# Binding the Acidic and Hydrophobic Face of an ATP-Cone Domain

The surface covered here is a mixed one: helix ends and loops rich in acidic side chains, beside a small patch built from isoleucine, proline and tyrosine. It belongs to an ATP-cone domain-containing protein from Candidatus Staskawiczbacteria, and the binder is a 92-residue minibinder. Both the structures and the binding changes described below are a computational model's predictions; nothing was measured.

Target sequence: MANFVVKKDGTKSTFDIEKMKAGIKAAATEAELSDGEADNIAEEVSNLVTTSIEDQEEVTSSDIREKILSELDISYPIVAESWRSHEESKG

Starting binder sequence: QKLTKEQIAKLAGISEEELAKFEELDVSKLNLKNKVQAYEIPDGDNYIKIYVVPPQKKKGEPVYYVNRFIATPDGNFVERLGLGSVKVSELQ

The predicted pose of the binder on its target:
């Protein structure tokens, strides 16, 4: 997957599926799901998001976040809650 | 294991009468992989959906979640309308 991600500051980086999986797994672990469940969720959601953007040369980091949360809100709502709670605690 | 319509309605936060208006979907379809049961009803340009997801192990205890939400025709989440859960051990 050689898509580019445009960050909020305008810089670009190569799409990194392993970074995305790590973020999803962290949210699932924070939701107190087992390691096996967290791994499975990270794999499933990251694959769905990757497929949804594979035709786009560039995507924004905001678009990727929204696609991740859309999938989590549908299939793994307690993980979506953990993801948002983490973002709110930064504020 | 599948949930009864009574269980789904209760967990989704609606009456069985309201659930009966929904179309039950064939979960063997491609876009419904990894769902135990699925329902939808048109809602303007969108759909209201009710998904029963496979039990998720929370601290090793499997739990069903029943998610009622609005989604676009292409499957993007818009808004959660209700979320219920029940431990698998409590379904006996």
């Amino acid at each position: 997957m050689a898509n580019f991600v445009v960050k909020k500051d305008g810089t670009k980086s190569t799409f990194d599926i392993e970074k995305m999986k790590a973020g999803i797994k962290a949210a699932a672990t924070e939701a107190e799901l087992s390691d096996g469940e967290a791994d499975n969720i990270a794999e499933e959601v990251s694959n769905l998001v990757t497929t949804s953007i594979e035709d786009q040369e560039e995507v924004t980091s905001s678009d990727i976040r929204e696609k991740i949360l859309s999938e989590l809100d549908i299939s793994y709502p307690i993980v979506a809650e953990s993801w948002r709670s983490h973002e709110e605690s930064k504020g | 294991q599948k949930l009864t319509k009574e269980q789904i309605a209760k967990l989704a936060g609606i009456s069985e009468e309201e659930l009966a208006k929904f179309e039950e979907l064939d979960v063997s379809k491609l876009n419904l992989k990894n769902k135990v049961q699925a329902y939808e009803i048109p809602d303007g340009d969108n759909y209201i959906k009710i998904y029963v997801v496979p039990p998720q192990k929370k601290k090793g205890e499997p739990v069903y979640y029943v998610n009622r939400f609005i989604a676009t025709p292409d499957g993007n989440f818009v808004e959660r309308l209700g979320l219920g859960s029940v431990k698998v051990s409590e379904l006996q």

In the starting model, the binder's Tyr51 and Phe69 packed on target Ile74, Tyr65 on Ile78, and Leu83 on Pro77. Phe77 lay against Ser70, Asp73 and Ile74. Binder Asn67 used its side chain to hydrogen-bond to the backbone of Asp73 and Ile74, while Arg80 formed a salt bridge with Asp73. At the other edge, loop residues Lys57 and Lys59 paired backbone to backbone with target Ser34 and Glu32.

## K35A

K35A probably made no difference to binding. Lys35, in a binder loop, had hydrogen-bonded to target Ser75 and rested against it; Ala35 had no steady contact with the target. Neighboring Asn34 moved into contact with Ser75, which may have offset part of the loss. The working design kept Lys35.

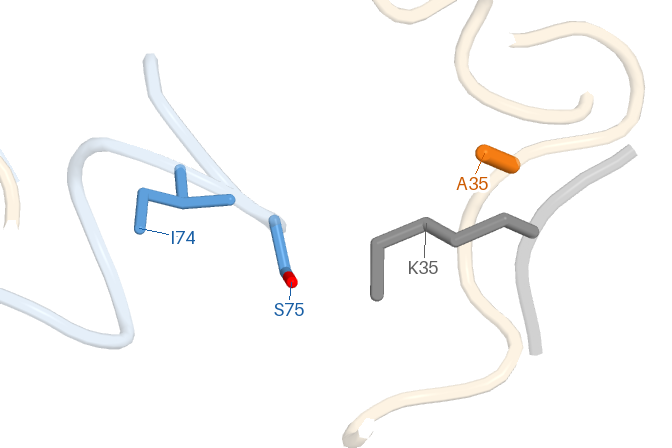
Close-up of K35A beside target residues Ile74 and Ser75, with the old side chain in gray, the new one in orange and the target in blue. These views use one predicted model apiece and draw its polar contacts as dashes; the text follows the consensus of the predictions, so the two can differ.

## Q56H + F69Y + L83R

The predicted affinity of the Q56H + F69Y + L83R variant, set against the working design, came out far behind. Before the changes, Gln56 lay on target Tyr76, Phe69 on Ile74 and Leu83 on Pro77. Afterward the model could not settle on a way for the two proteins to dock, so there are no new contacts to read. One plausible contributor is L83R, which put a charge where a hydrophobic side chain had met a proline, but the three changes were not separated. None was kept.

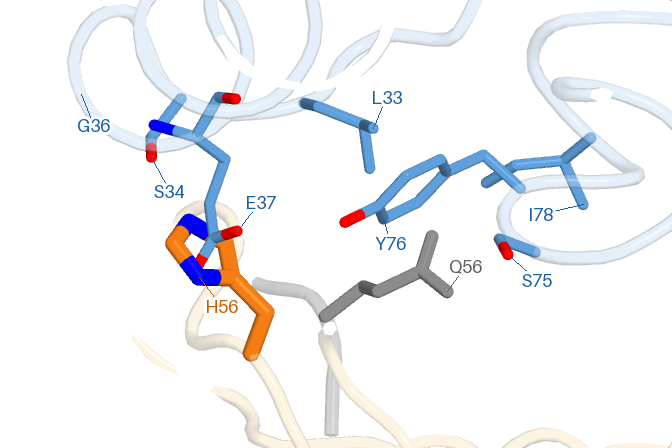
Close-up of Q56H, with the variant laid onto the earlier design's pose, near target residues Leu33, Ser34, Gly36, Glu37, Ser75, Tyr76 and Ile78.

## P55H + N67M + L83W

Scoring of P55H + N67M + L83W against the target placed it far below the working design in predicted binding. Pro55 had made only slight contact with target Glu37, whereas Asn67 hydrogen-bonded to the backbone of Asp73 and Ile74, and Leu83 covered Pro77. Again no reliable docked arrangement emerged. Methionine's side chain cannot replace asparagine's hydrogen bonds, which may have mattered, though the blame cannot be divided among the three. The working design stayed as it was.

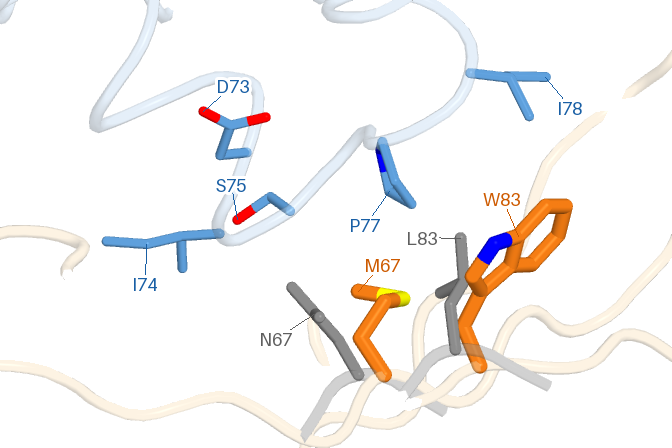
Close-up of N67M and L83W near target residues Asp73, Ile74, Ser75, Pro77 and Ile78.

## N31E + P55L + N76E

Versus the working design, the N31E + P55L + N76E variant was probably the stronger binder. The clearest new contact was at strand position 55: proline had scarcely reached target Glu37, while Leu55 packed on Leu33, Glu37 and Tyr76. Glu31 and Glu76 touched the target only lightly. Nearby, Asn34 gained a hydrogen bond to Tyr76, and Gln56 gave up its packing there for backbone pairing with Ser34. Lys59 lost its backbone pairing with Glu32. The added hydrophobic contact from Leu55 may explain the gain, but the changes were made together. All three were carried into the working design.

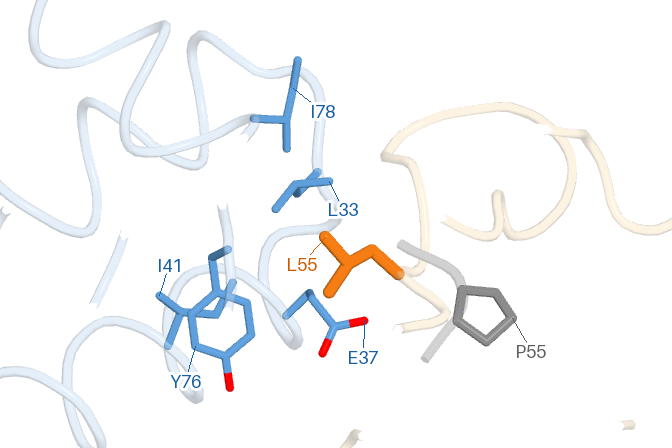
Close-up of P55L, with the old binder laid onto the new pose, near target residues Leu33, Glu37, Ile41, Tyr76 and Ile78.

## L55M

In the L55M variant, the predicted bond with the target was about as strong as in the working design. Met55 still packed on target Leu33 and Tyr76 but let go of Glu37. Asn34 exchanged its hydrogen bond to Tyr76 for one to the backbone of Ser75, Lys35 settled on Ser75, and Lys57 lost its packing on Glu32. Leucine and methionine are both flexible and hydrophobic, which probably explains why either served. Leu55 remained.

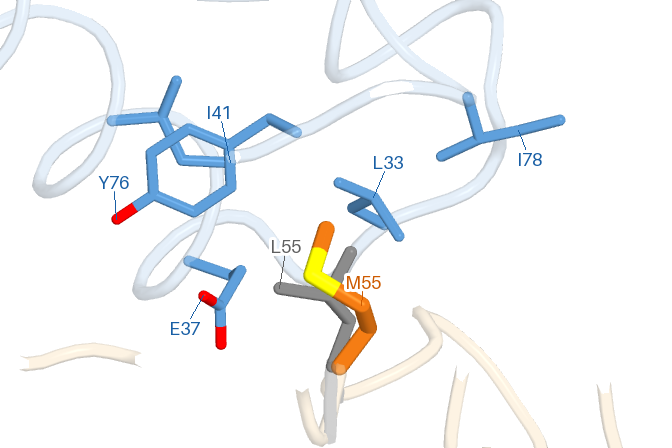
Close-up of L55M near target residues Leu33, Glu37, Ile41, Tyr76 and Ile78.

## Y51H

Y51H probably impaired binding. Tyr51, on the binder's second strand, had packed on target Ile74; His51 only grazed it. Histidine's ring is smaller and more polar than tyrosine's, so it was probably a poorer partner for an isoleucine. Because this change was made alone, the predicted loss can be assigned to it. The working design kept Tyr51.

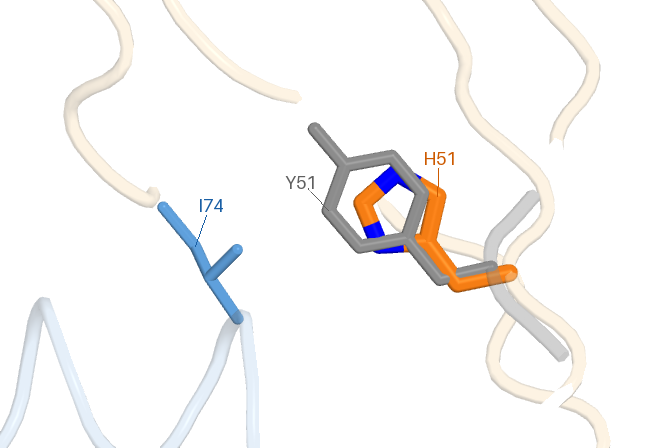
Close-up of Y51H near target residue Ile74.

## P54L

The predicted affinity of the P54L variant, set against the working design, came out ahead. The new side chain does not explain this directly, since both Pro54 and Leu54 made only marginal contact with target Glu37. The differences lay next to it: Asn34 now hydrogen-bonded to Glu37, and Gln56 packed on the same residue. How the change at position 54 brought this about is not evident from the contacts. Leu54 was carried into the working design.

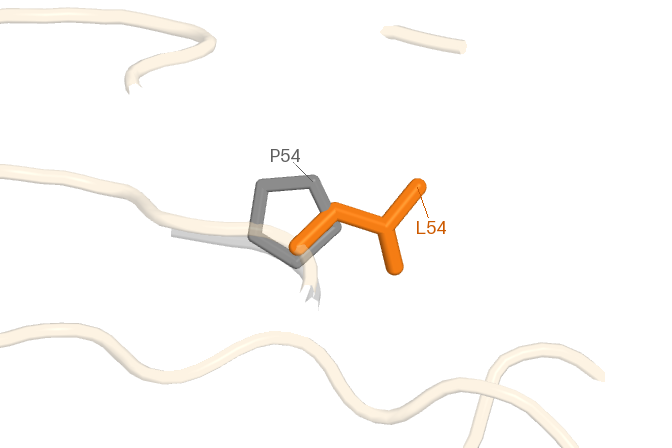
Close-up of P54L, where no target residue is close enough to be drawn.

## E23P + I48T + I50V

Scoring of E23P + I48T + I50V against the target placed it far below the working design in predicted binding. None of these positions had a steady target contact before or after, yet the binder shifted on the surface. Tyr51 came off target Ile74, Leu55 came off Leu33, and Asn34 lost its hydrogen bond to Glu37. Leu54 gained packing on Ser75 and Pro77, and Asn34 a hydrogen bond to the backbone of Ser75. Proline restricts the backbone, so E23P may have disturbed the binder's own shape, but this trio cannot show that. None was adopted.

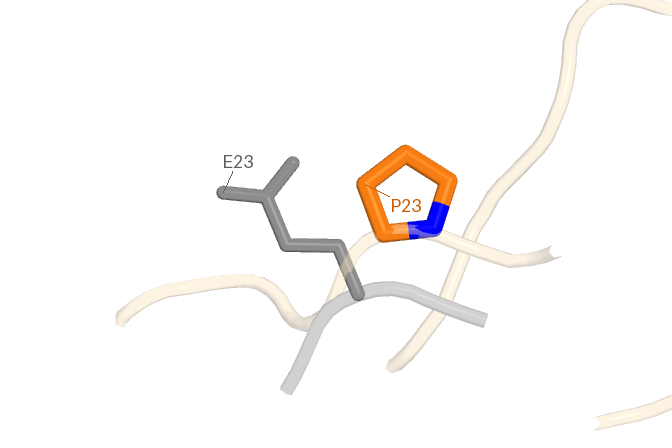
Close-up of E23P, where no target residue is close enough to be drawn.

## K33V + F69N + F77H

Versus the working design, the K33V + F69N + F77H variant was probably much the weaker binder. Val33 did well by its contacts, packing on target Glu44 and making a backbone hydrogen bond to Tyr76. His77 kept Phe77's contacts with Ser70, Asp73 and Ile74. Asn69, however, hardly met Ile74, where Phe69 had packed, and Arg80 lost its hydrogen bond to the backbone of Asp73. Replacing a large aromatic ring with a small polar side chain is a likely contributor, though not an isolated one. The working design was unchanged.

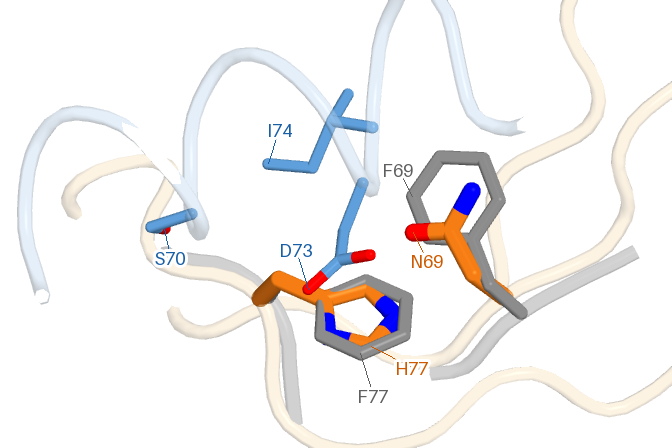
Close-up of F77H and F69N near target residues Ser70, Asp73 and Ile74.

## V53R + L55P + L83N

In the V53R + L55P + L83N variant, the predicted bond with the target was far weaker than in the working design. Val53 had only brushed target Ser75 and Tyr76, but Leu55 packed on Leu33, Glu37 and Tyr76, and Leu83 on Pro77. The model found no dependable docked arrangement for the new trio. All three changes removed a hydrophobic side chain or shortened its reach, which may have cost contact, but their shares are unknown. The starting binder had docked with Pro55, so that residue alone need not prevent docking. Nothing was carried forward.

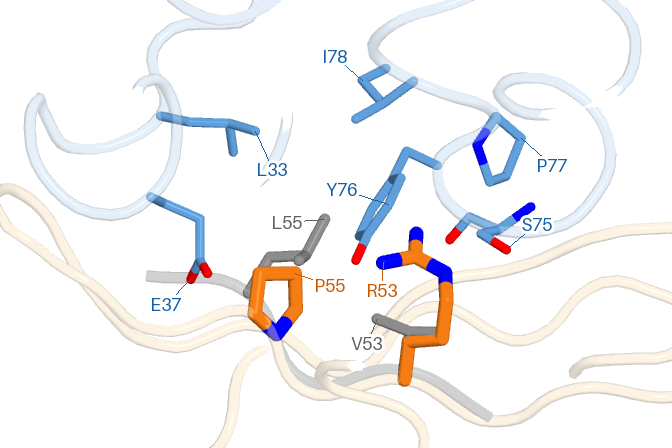
Close-up of L55P and V53R, with the variant laid onto the earlier design's pose, near target residues Leu33, Glu37, Ser75, Tyr76, Pro77 and Ile78.

## L32M + Y51E + K58L

L32M + Y51E + K58L probably impaired binding severely. Met32 held on to target Ser75 but lost Leu32's packing on Glu44. Glu51 barely met Ile74, and Leu58 kept the backbone pairing with Glu32 while losing the salt bridge from Lys58 to Asp35. A negative charge facing isoleucine is a poor match, in keeping with the loss predicted for Y51H, although here three changes acted together. The working design retained its original residues.

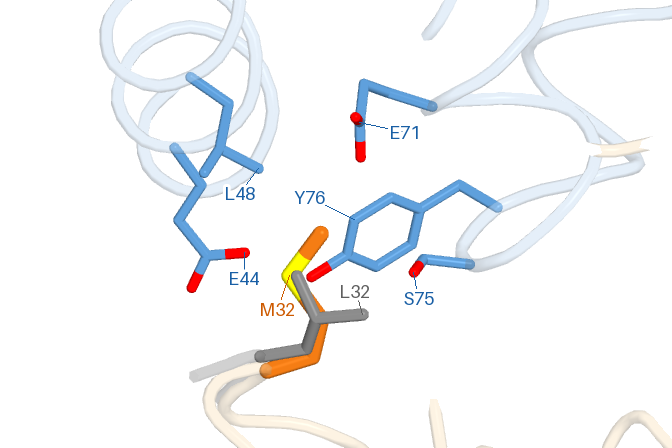
Close-up of L32M near target residues Glu44, Leu48, Glu71, Ser75 and Tyr76.

## I48T

The predicted affinity of the I48T variant, set against the working design, came out about even. Neither Ile48 nor Thr48 had a steady contact with the target, although Glu31 and Leu32 both gained packing on target Leu48. The result suggests that I48T was not, by itself, what undid the earlier trio with E23P and I50V. Ile48 stayed in place.

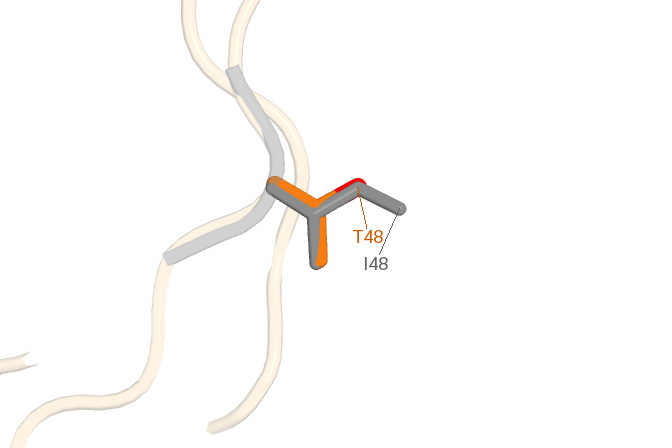
Close-up of I48T, where no target residue is close enough to be drawn.

## L32H + K58Y + F77R

Scoring of L32H + K58Y + F77R against the target placed it below the working design in predicted binding. His32 left target Glu44 and Ser75, hydrogen-bonding to Glu71 and packing on Ile74 instead. Tyr58 preserved the backbone pairing with Glu32 but not the salt bridge with Asp35. Arg77 lost all of Phe77's steady contacts with Ser70, Asp73 and Ile74, and Arg80 lost its hydrogen bond to the backbone of Asp73. Small gains by Glu31, Lys33 and Gln56 evidently did not compensate. Losing the aromatic ring at 77 may have contributed, but the trio leaves that open. No change was kept.

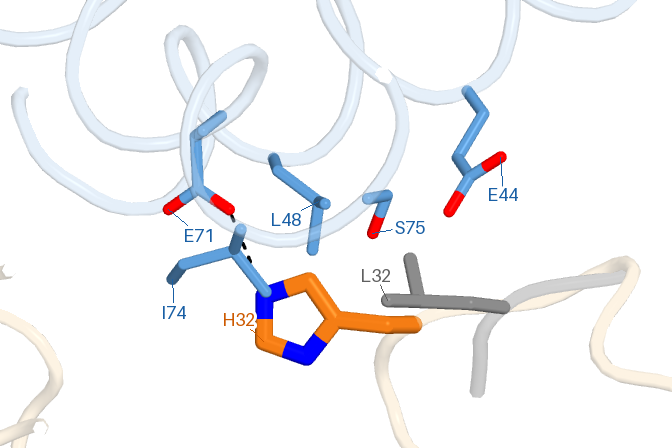
Close-up of L32H near target residues Glu44, Leu48, Glu71, Ile74 and Ser75.

## E31D + L55F + Y65W

Versus the working design, the E31D + L55F + Y65W variant was probably much the weaker binder. Phe55 packed on target Tyr76, Pro77 and Ile78, abandoning Leu33 and Glu37. Trp65 left Ile78 for Pro77 and Glu81, and Asp31 had no steady contact. Asn34 lost its hydrogen bond to Glu37, and Gln56 lost its backbone hydrogen bonds to Ser34 and Glu37. The bulkier rings at 55 and 65 may have forced this rearrangement, but their effects were not separated. The working design kept its earlier residues.

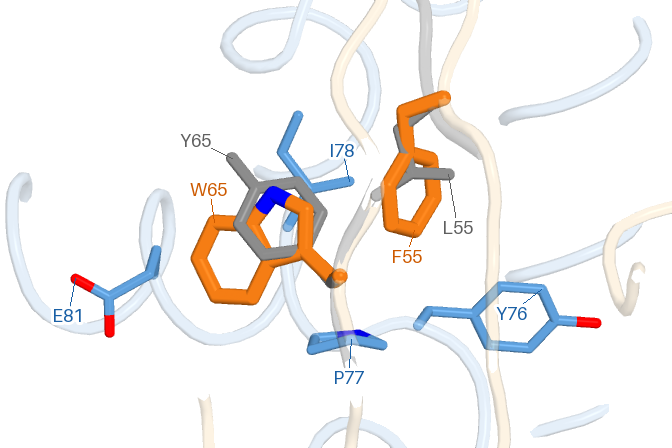
Close-up of L55F and Y65W, with the old binder laid onto the new pose, near target residues Tyr76, Pro77, Ile78 and Glu81.

## E31Y + V53T + Q56H

In the E31Y + V53T + Q56H variant, the predicted bond with the target was about as strong as in the working design. Tyr31 packed on target Glu44 and Leu48, where Glu31 had only touched Glu44. Thr53 still made slight contact with Ser75. His56 kept the backbone hydrogen bonds to Ser34 and Glu37 and added one from its side chain to Glu37, while Leu55 lost its packing on Glu37. Gains and losses may have balanced. The changes were not adopted.

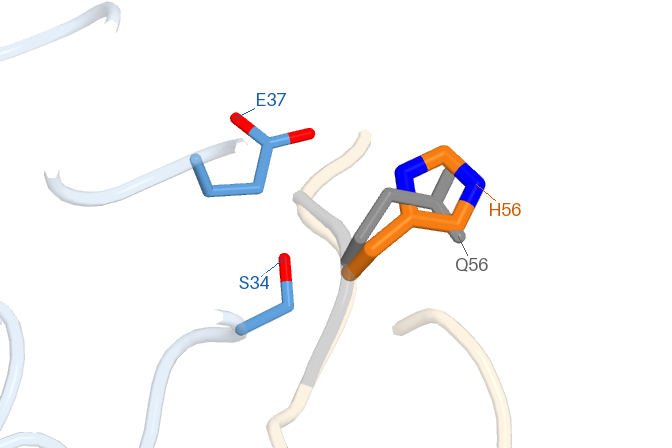
Close-up of Q56H near target residues Ser34 and Glu37.

## K35R + L55W + F77I

K35R + L55W + F77I probably impaired binding severely. Lys35 had made only light contact with target Ser75, but Leu55 packed on Leu33, Glu37 and Tyr76, and Phe77 on Ser70, Asp73 and Ile74. With the new residues, the model gave no trustworthy docked arrangement. Tryptophan is much bulkier than leucine and may not have fitted at 55; F77I also removed an aromatic ring, so the cause remains shared. The working design stood.

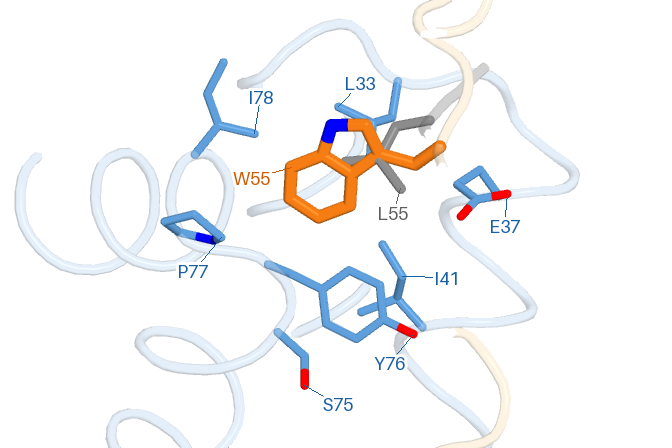
Close-up of L55W near target residues Leu33, Glu37, Ile41, Ser75, Tyr76, Pro77 and Ile78.

## Y51F + Q56M + F69G

The predicted affinity of the Y51F + Q56M + F69G variant, set against the working design, came out far behind. Tyr51 and Phe69 had both packed on target Ile74, and Gln56 had packed on Glu37 beside its backbone hydrogen bonds. No docked arrangement could be relied on afterward. Glycine has no side chain with which to cover Ile74, a likely contributor, but the effects of Y51F and Q56M cannot be judged separately. None of the three was kept.

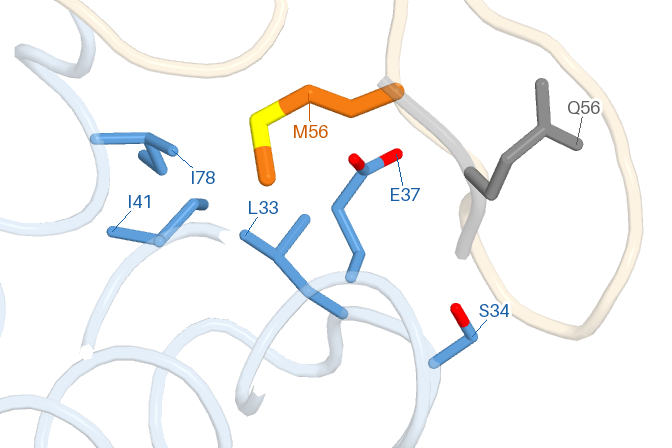
Close-up of Q56M, with the variant laid onto the earlier design's pose, near target residues Leu33, Ser34, Glu37, Ile41 and Ile78.

## The best design

The best design was therefore the starting binder with N31E, P55L, N76E and P54L. Its predicted binding was far better than the start's.

Best binder sequence: QKLTKEQIAKLAGISEEELAKFEELDVSKLELKNKVQAYEIPDGDNYIKIYVVLLQKKKGEPVYYVNRFIATPDGEFVERLGLGSVKVSELQ

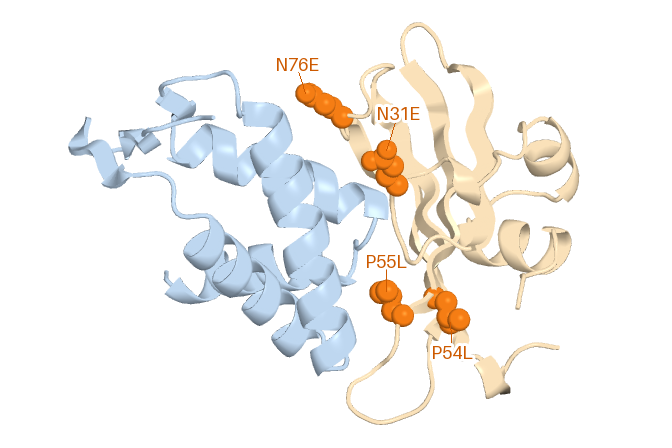
The whole final complex, with the target in pale blue, the binder in pale orange and the side chains that differ from the start shown as orange spheres.

## What this target wants from a binder

The predictions favor a flexible, medium-sized hydrophobic side chain at binder position 55, reaching target Leu33 and Tyr76. Leucine and methionine served about equally well. Proline, phenylalanine and tryptophan appeared there in variants that fared much worse, but always with other changes.

Around target Ile74, they favor aromatic side chains. Tyr51 has the firmest support, because Y51H alone was predicted to weaken binding. Phe69 and Phe77 are also worth keeping, although every replacement there was tested in company, and F77H kept its contacts in a losing variant. Leu83 over Pro77 is a similar case: arginine, tryptophan and asparagine all appeared in failing trios.

Polar groups matter where they have a defined partner. Asn67 reaches the backbone of Asp73 and Ile74, Arg80 pairs with Asp73, and Lys58 with Asp35. Arg80 itself was never changed, and the evidence for the other two comes only from combined changes.

Leucine is favored over proline at 54, even though its own contacts do not say why. Positions 35 and 48 have more freedom, since K35A and I48T each left predicted binding about the same. The main things to avoid are charged or small polar side chains facing Ile74 and Pro77, oversized rings at 55, and several simultaneous changes to the residues that hold the interface.